# Fitting a minibinder to 6-carboxy-5,6,7,8-tetrahydropterin synthase

The surface this binder covers is a patchwork of loops, short strands and helices, with hydrophobic side chains set among charged ones. It belongs to 6-carboxy-5,6,7,8-tetrahydropterin synthase from a Deltaproteobacteria bacterium. The 77-residue binder meets it mainly with its third strand, the following loop and its first helix. All structures and binding outcomes here are computed, and none has been tested by experiment.

Target: MFRVTQELRLCYGHRLLGHPGKCARLHGHNARVFLVLRAASVDAKGMVIDFDVLEQRARRYLDEALDHRMLLQQGDPACAALAGIGETFVALEVPPTAENLAKLIFEQLLRAGLPLAEVRLEEQPGSTASYGSP

Starting binder: NKSKMKIRVYFWKDKDGKPRMTLIFTSKDEQRVLFLKHTELTEKDWKKLKKVFGIDIPYEELQKALDKGRKEWEKKQ

Replacements always refer to the binder, and each mutant is built on and compared with the best design so far.

## 1. F35Y+K37S

Binder Phe35, on the third strand, sits against target Cys11, Tyr12, Gly13, His68, Arg69 and Met70. Lys37, in the following loop, touches target Gly86, Glu87 and Thr88. Would I regret ordering this mutant?

Prediction: Not really; binding is unchanged. Tyr35 keeps the same neighbours, while Ser37 gives up Gly86 and Thr88 but adds a hydrogen bond to Glu87, perhaps an even trade. The starting design stays.

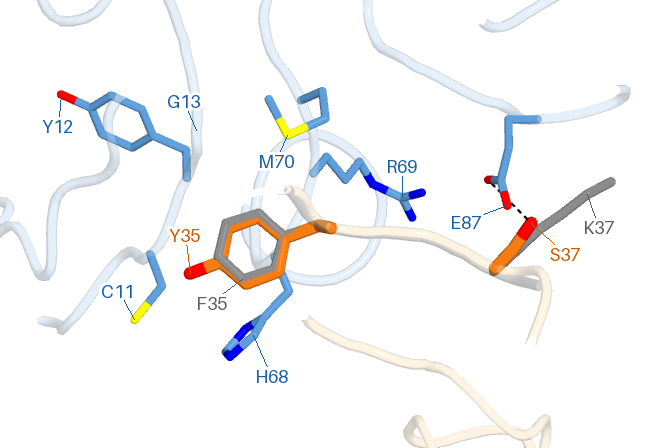
F35Y+K37S beside target Tyr12, His68, Met70 and Glu87, with old side chains gray, new ones orange and target residues blue. Here and below, any dashes link polar atoms that lie close in one sampled model; the text follows the consensus of the predictions, so the two can differ.

## 2. V33F+F35Y

Binder Val33 rests on target Gly28, and Phe35 occupies the patch around target Tyr12 and Met70. Keep, cut or indifferent?

Prediction: Indifferent; binding is flat, so neither replacement is retained. Phe33 also reaches target His29, but binder Leu34 loses target Leu26, which may cancel the gain.

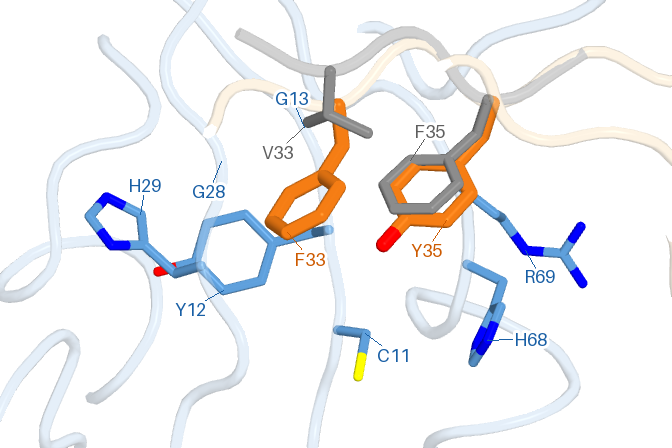
V33F+F35Y with target Tyr12, Gly28, His29 and His68.

## 3. D45E+V52E

On the binder's helix, Asp45 touches target Ile85. Val52 lies against target Pro77, Ala78 and Ala81, and its backbone hydrogen-bonds to target Arg15. How does this mutant compare with the best design so far?

Prediction: It probably binds better, and both replacements carry forward. Glu52 keeps the packing, forms a salt bridge with Arg15 and hydrogen-bonds to Ala78's backbone, despite the nearby negative charge of target Asp76. Glu45 still touches Ile85, now joined by binder His38 and Lys48. The salt bridge is a plausible cause, though neither replacement is tested alone.

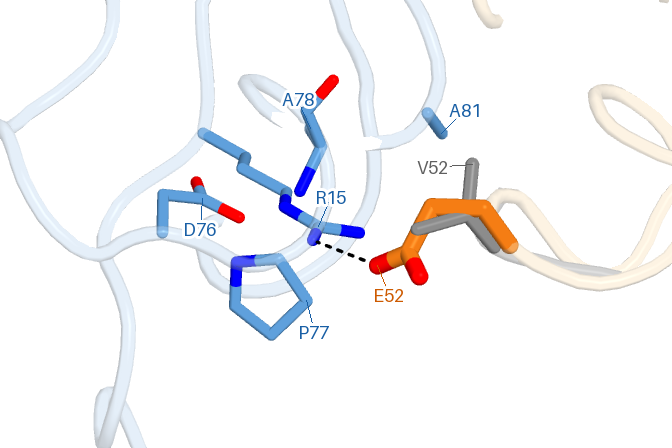
V52E among target Arg15, Asp76, Pro77, Ala78 and Ala81.

## 4. K37Y+H38K

Binder Lys37 contacts target Gly86, Glu87 and Thr88, while His38 hydrogen-bonds to target Ile85 and Glu87. Should these replacements be avoided?

Prediction: No, they boost binding, and this becomes the best design so far. Tyr37 hydrogen-bonds to target Arg69 and rests on Thr88. Lys38 lies against Ile85 and Glu87, and both positions keep their backbone bonds to Glu87. Binder Arg20 also gains a bond to target His68's backbone. These new links may outweigh the hydrogen bonds given up.

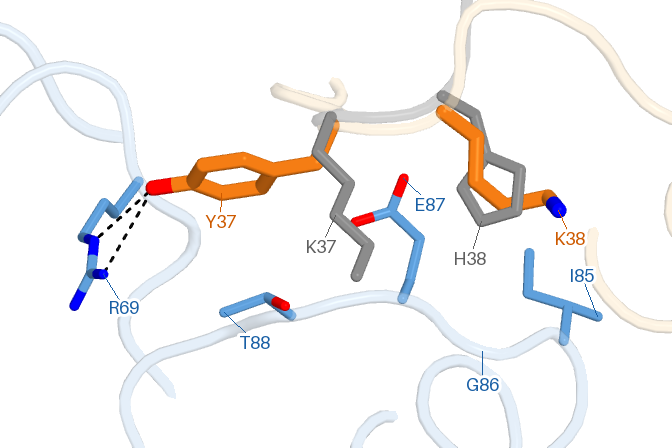
K37Y+H38K with target Arg69, Ile85, Glu87 and Thr88.

## 5. F35Y+Y37S

Binder Phe35 covers the target's Tyr12 and Met70 patch, and Tyr37 reaches target Arg69 and Thr88. Does this pair leave binding unchanged?

Prediction: No, binding goes down, and the mutant is dropped. Tyr35 preserves its contacts, but Ser37 bonds only to target Glu87. Serine seemed harmless in place of lysine, so losing tyrosine's reach to Arg69 is the likelier cost.

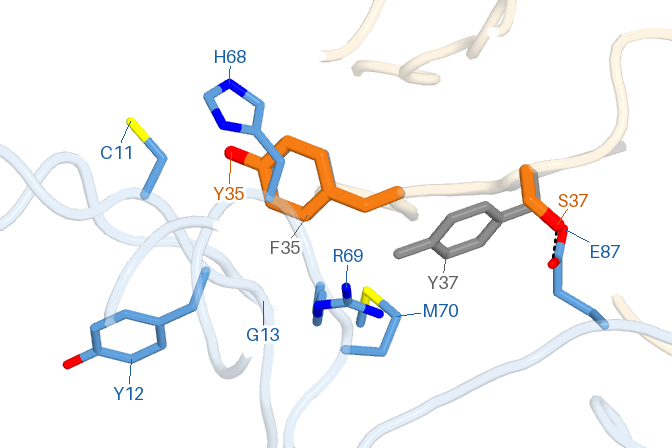
F35Y+Y37S with target Tyr12, Arg69, Met70 and Glu87.

## 6. W12F+G54D

Binder Trp12, on the first strand, leans on target His68, while Gly54 sits in a loop with no lasting target contact. Should I prioritize this mutant?

Prediction: No particular reason; binding is unchanged, and it is set aside. Phe12 still meets His68, suggesting that a smaller ring suffices. Asp54 finds no partner.

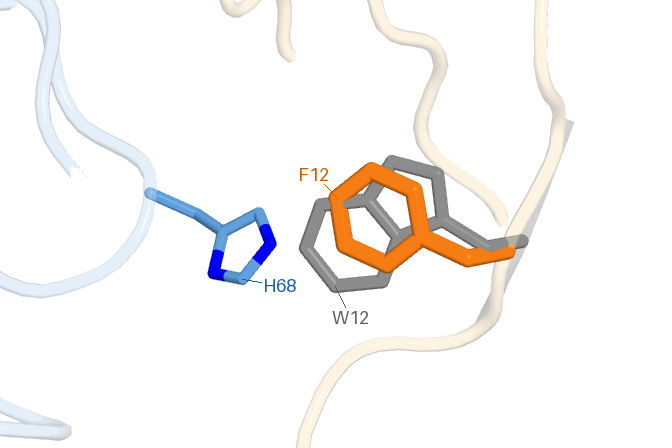
W12F next to target His68.

## 7. Q31E+F35Y

Binder Gln31 only grazes target Leu26 and His27, whereas Phe35 is well surrounded in the Tyr12 and Met70 patch. Is this an order I'd regret?

Prediction: Not really; binding holds level, and the best design so far stands. Glu31 remains peripheral and Tyr35 keeps the same contacts. The added hydroxyl appears tolerated but unrewarded.

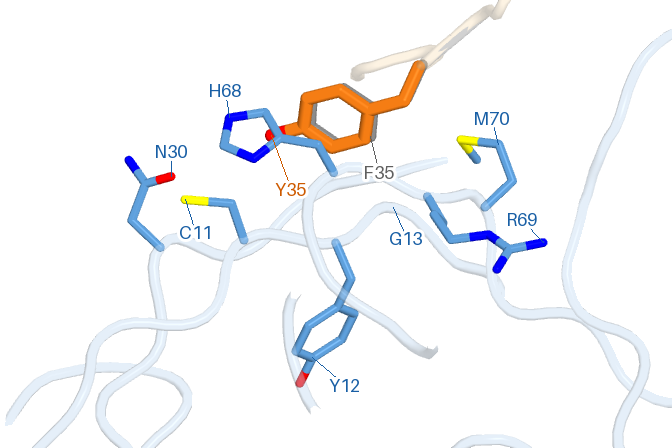
F35Y with target Cys11, Tyr12, Gly13, His68, Arg69 and Met70.

## 8. D16K+G54D

Binder loop residues Asp16 and Gly54 have no steady hold on the target. What's the call: keep, cut or indifferent?

Prediction: Indifferent; binding is flat, and nothing carries forward. Neither new side chain engages the target, which probably explains why their charges matter so little.

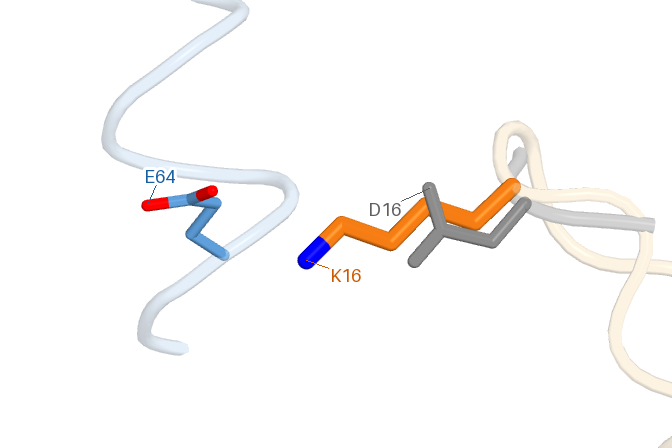
D16K shown with target Glu64.

## 9. R32T+L34F

On the third strand, binder Arg32 touches target Leu26 and sits near the like-charged target Arg25. Leu34 bridges target Leu26 and Met70. How does this mutant measure up?

Prediction: It probably binds worse than the best design so far, and is discarded. Thr32 removes the repulsion and binder Val33 gains a backbone bond to Leu26. However, Phe34 loses Met70, and binder Phe53 loses target Leu82. The bulkier ring may disturb this hydrophobic cluster.

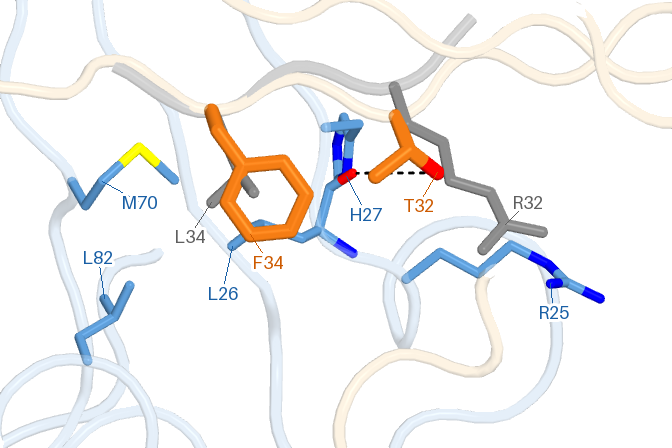
R32T+L34F with target Arg25, Leu26, Met70 and Leu82.

## 10. E30Y+L36Y

Binder Glu30 forms a salt bridge with target Arg25, and Leu36, further along the strand, lies against target Glu87. Should this pair be avoided?

Prediction: Yes, binding drops sharply. No reliable bound structure emerges, so the new contacts are unknown. A lost salt bridge, crowding at position 36, or both could be responsible.

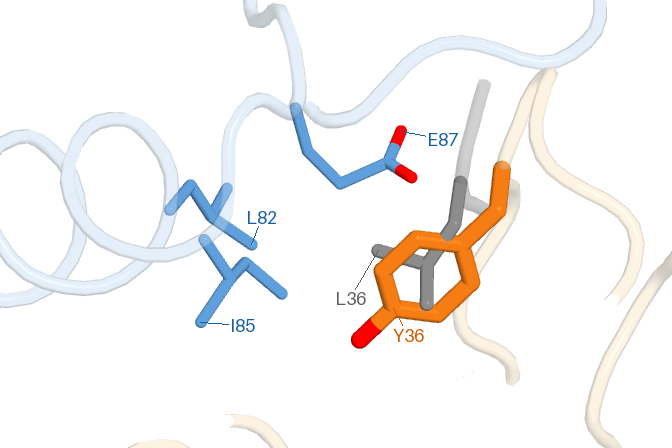
L36Y with target Leu82, Ile85 and Glu87.

## 11. W12F+K15S

Binder Trp12 touches target His68, and loop residue Lys15 touches target Asp63. Does binding stay the same?

Prediction: Yes, it is unchanged, so the best design so far remains. Phe12 and Ser15 keep those partners, suggesting that lysine's charge contributes little here.

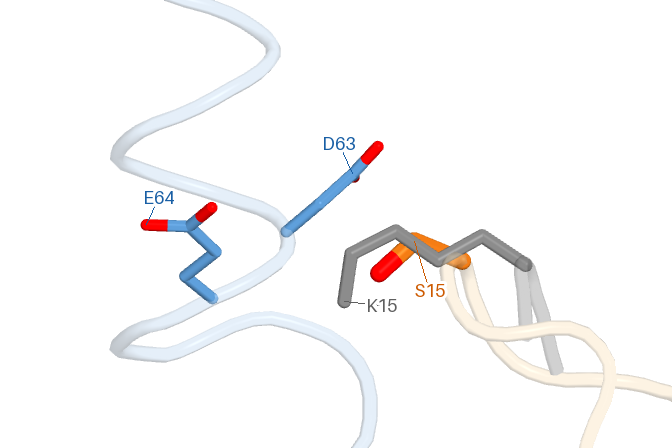
K15S near target Asp63 and Glu64.

## 12. K38M+L41W

In the loop before the helix, binder Lys38 rests on target Ile85 and Glu87, and Leu41 just brushes Ile85. Does this mutant deserve priority?

Prediction: No, pass it over; binding falls. Met38 keeps the same contacts and Trp41 settles against Ile85, so the contacts don't explain the decline. Losing a positive charge near Glu87 is one possibility.

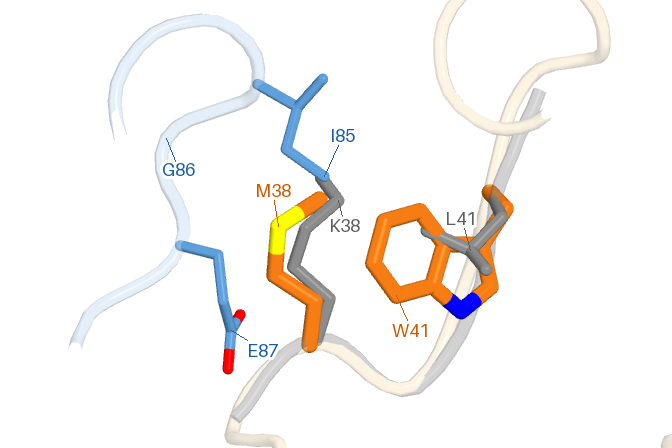
K38M+L41W with target Ile85, Gly86 and Glu87.

## 13. F35N+K48L

Binder Phe35 spans the Tyr12 and Met70 patch of the target, and helix residue Lys48 touches target Ile85. Would I regret ordering this one?

Prediction: Probably; binding gets much worse, and the mutant is rejected. Asn35 retains only target His68, while Leu48 shifts to target Ala81. A small polar side chain likely leaves the patch uncovered, though Leu48 may share the blame.

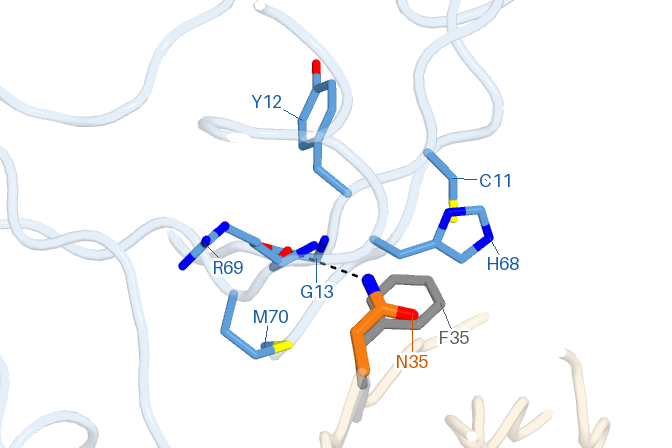
F35N with target Cys11, Tyr12, Gly13, His68, Arg69 and Met70.

## 14. L36H+F53M

Binder Leu36 touches target Glu87, and Phe53, on the helix, nestles among target Arg15, Leu26, Ala78 and Leu82. Keep, cut or indifferent?

Prediction: Cut; binding worsens greatly, and the complex cannot be modelled with confidence. Histidine is more polar than leucine and methionine lacks a flat ring, so either could undermine the packing.

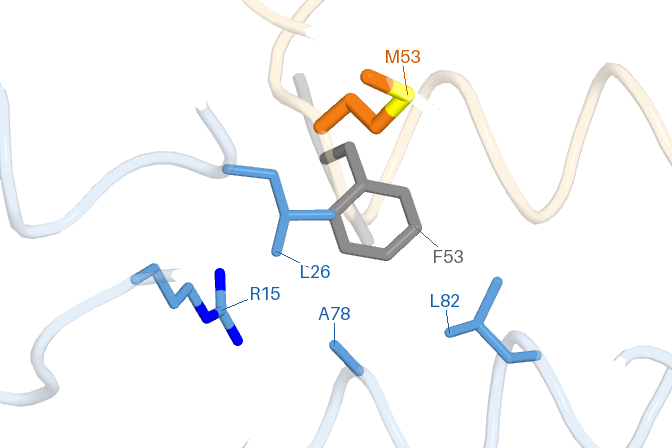
F53M with target Arg15, Leu26, Ala78 and Leu82.

## 15. F35V+E52K

Binder Phe35 covers the target's Tyr12 and Met70 patch, and Glu52 pairs with target Arg15. How does this mutant fare against the best design so far?

Prediction: It probably binds far worse, with no dependable placement on the target, and is dropped. Valine may be too short for the patch, and lysine would bring a like charge toward Arg15. Their effects cannot be separated.

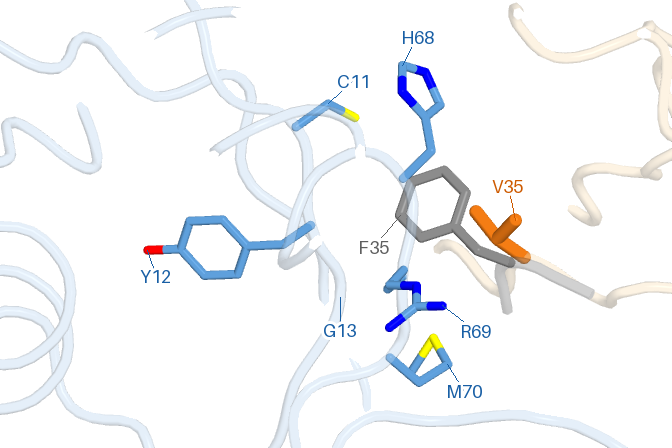
F35V, laid onto the earlier design's pose, with target Tyr12, His68 and Met70.

## 16. R32E+F35M

Binder Arg32 lies on target Leu26 near Arg25, and Phe35 sits in the Tyr12 and Met70 patch. Should I steer clear of these replacements?

Prediction: Not necessarily; the pair is neutral, though not adopted. Glu32 gains a salt bridge with Arg25 and a hydrogen bond to Leu26's backbone. Met35 holds most of the patch but loses target Gly13 and Arg69. A gain may be masking a loss.

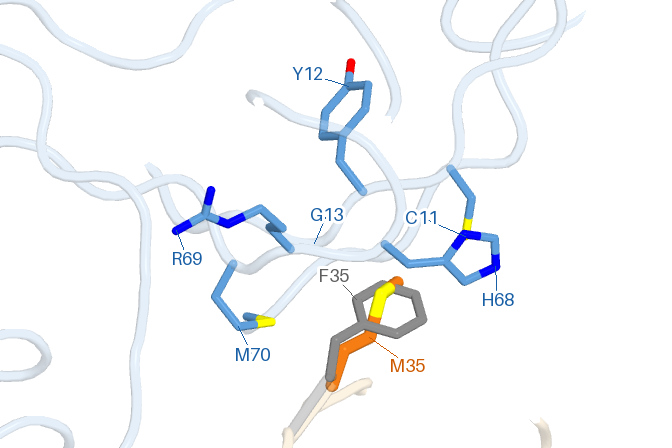
F35M with target Cys11, Tyr12, Gly13, His68, Arg69 and Met70.

## 17. V33S+L34S

Binder Val33 now touches target His27, and Leu34 contacts target Leu26 and Met70. Is binding left unchanged?

Prediction: No, it falls steeply, and no trustworthy complex results. Serines strip away hydrophobic surface and favor strands less than valine does, so both the interface and the binder's fold may suffer.

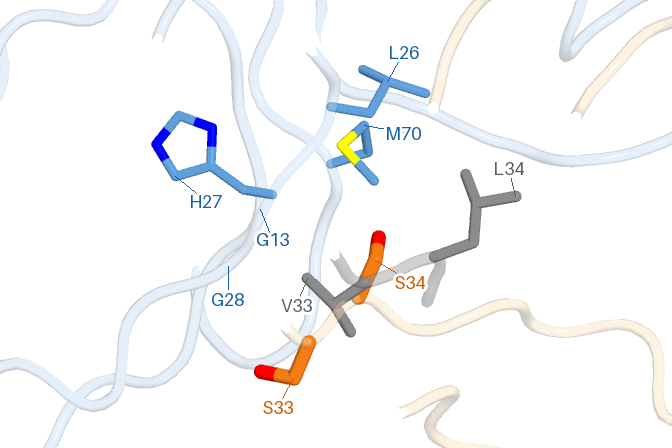
V33S+L34S with target Leu26, His27, Gly28 and Met70.

## What does this target want from a binder?

The best design overall is mutant 4, which carries K37Y+H38K+D45E+V52E. It has a confidently modelled interface and is predicted to bind better than the starting design.

Final binder: NKSKMKIRVYFWKDKDGKPRMTLIFTSKDEQRVLFLYKTELTEKEWKKLKKEFGIDIPYEELQKALDKGRKEWEKKQ

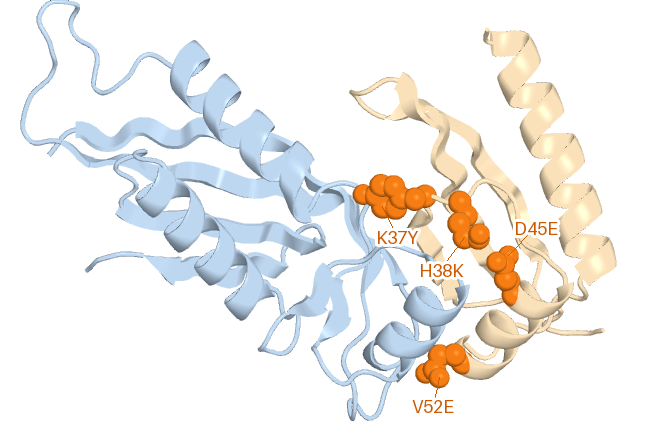
The final complex, with the target pale blue, the binder pale orange and side chains that differ from the start as orange spheres.

The predictions favor a hydrophobic centre: binder Val33, Leu34 and Leu36 along the strand, and Phe53 against target Leu26 and Leu82. Position 35 suits a large side chain covering target Tyr12 and Met70. Phenylalanine and tyrosine appear interchangeable there, and methionine is tolerated alongside Glu32.

Around that centre, they favor partners for the target's arginines: binder Glu52 for Arg15, Glu30 for Arg25 and Tyr37 for Arg69. The backbone at positions 37 and 38 holds target Glu87, with Lys38 and Glu45 lying against target Ile85. The replacements tried at binder positions 12, 15, 16, 31 and 54 make little predicted difference.

Because replacements come in pairs, individual blame is uncertain. Still, the predictions argue against small or polar side chains at positions 33 to 36, extra bulk at 34 or 36, losing the rings at 37 or 53, and removing the acids that face the target's arginines.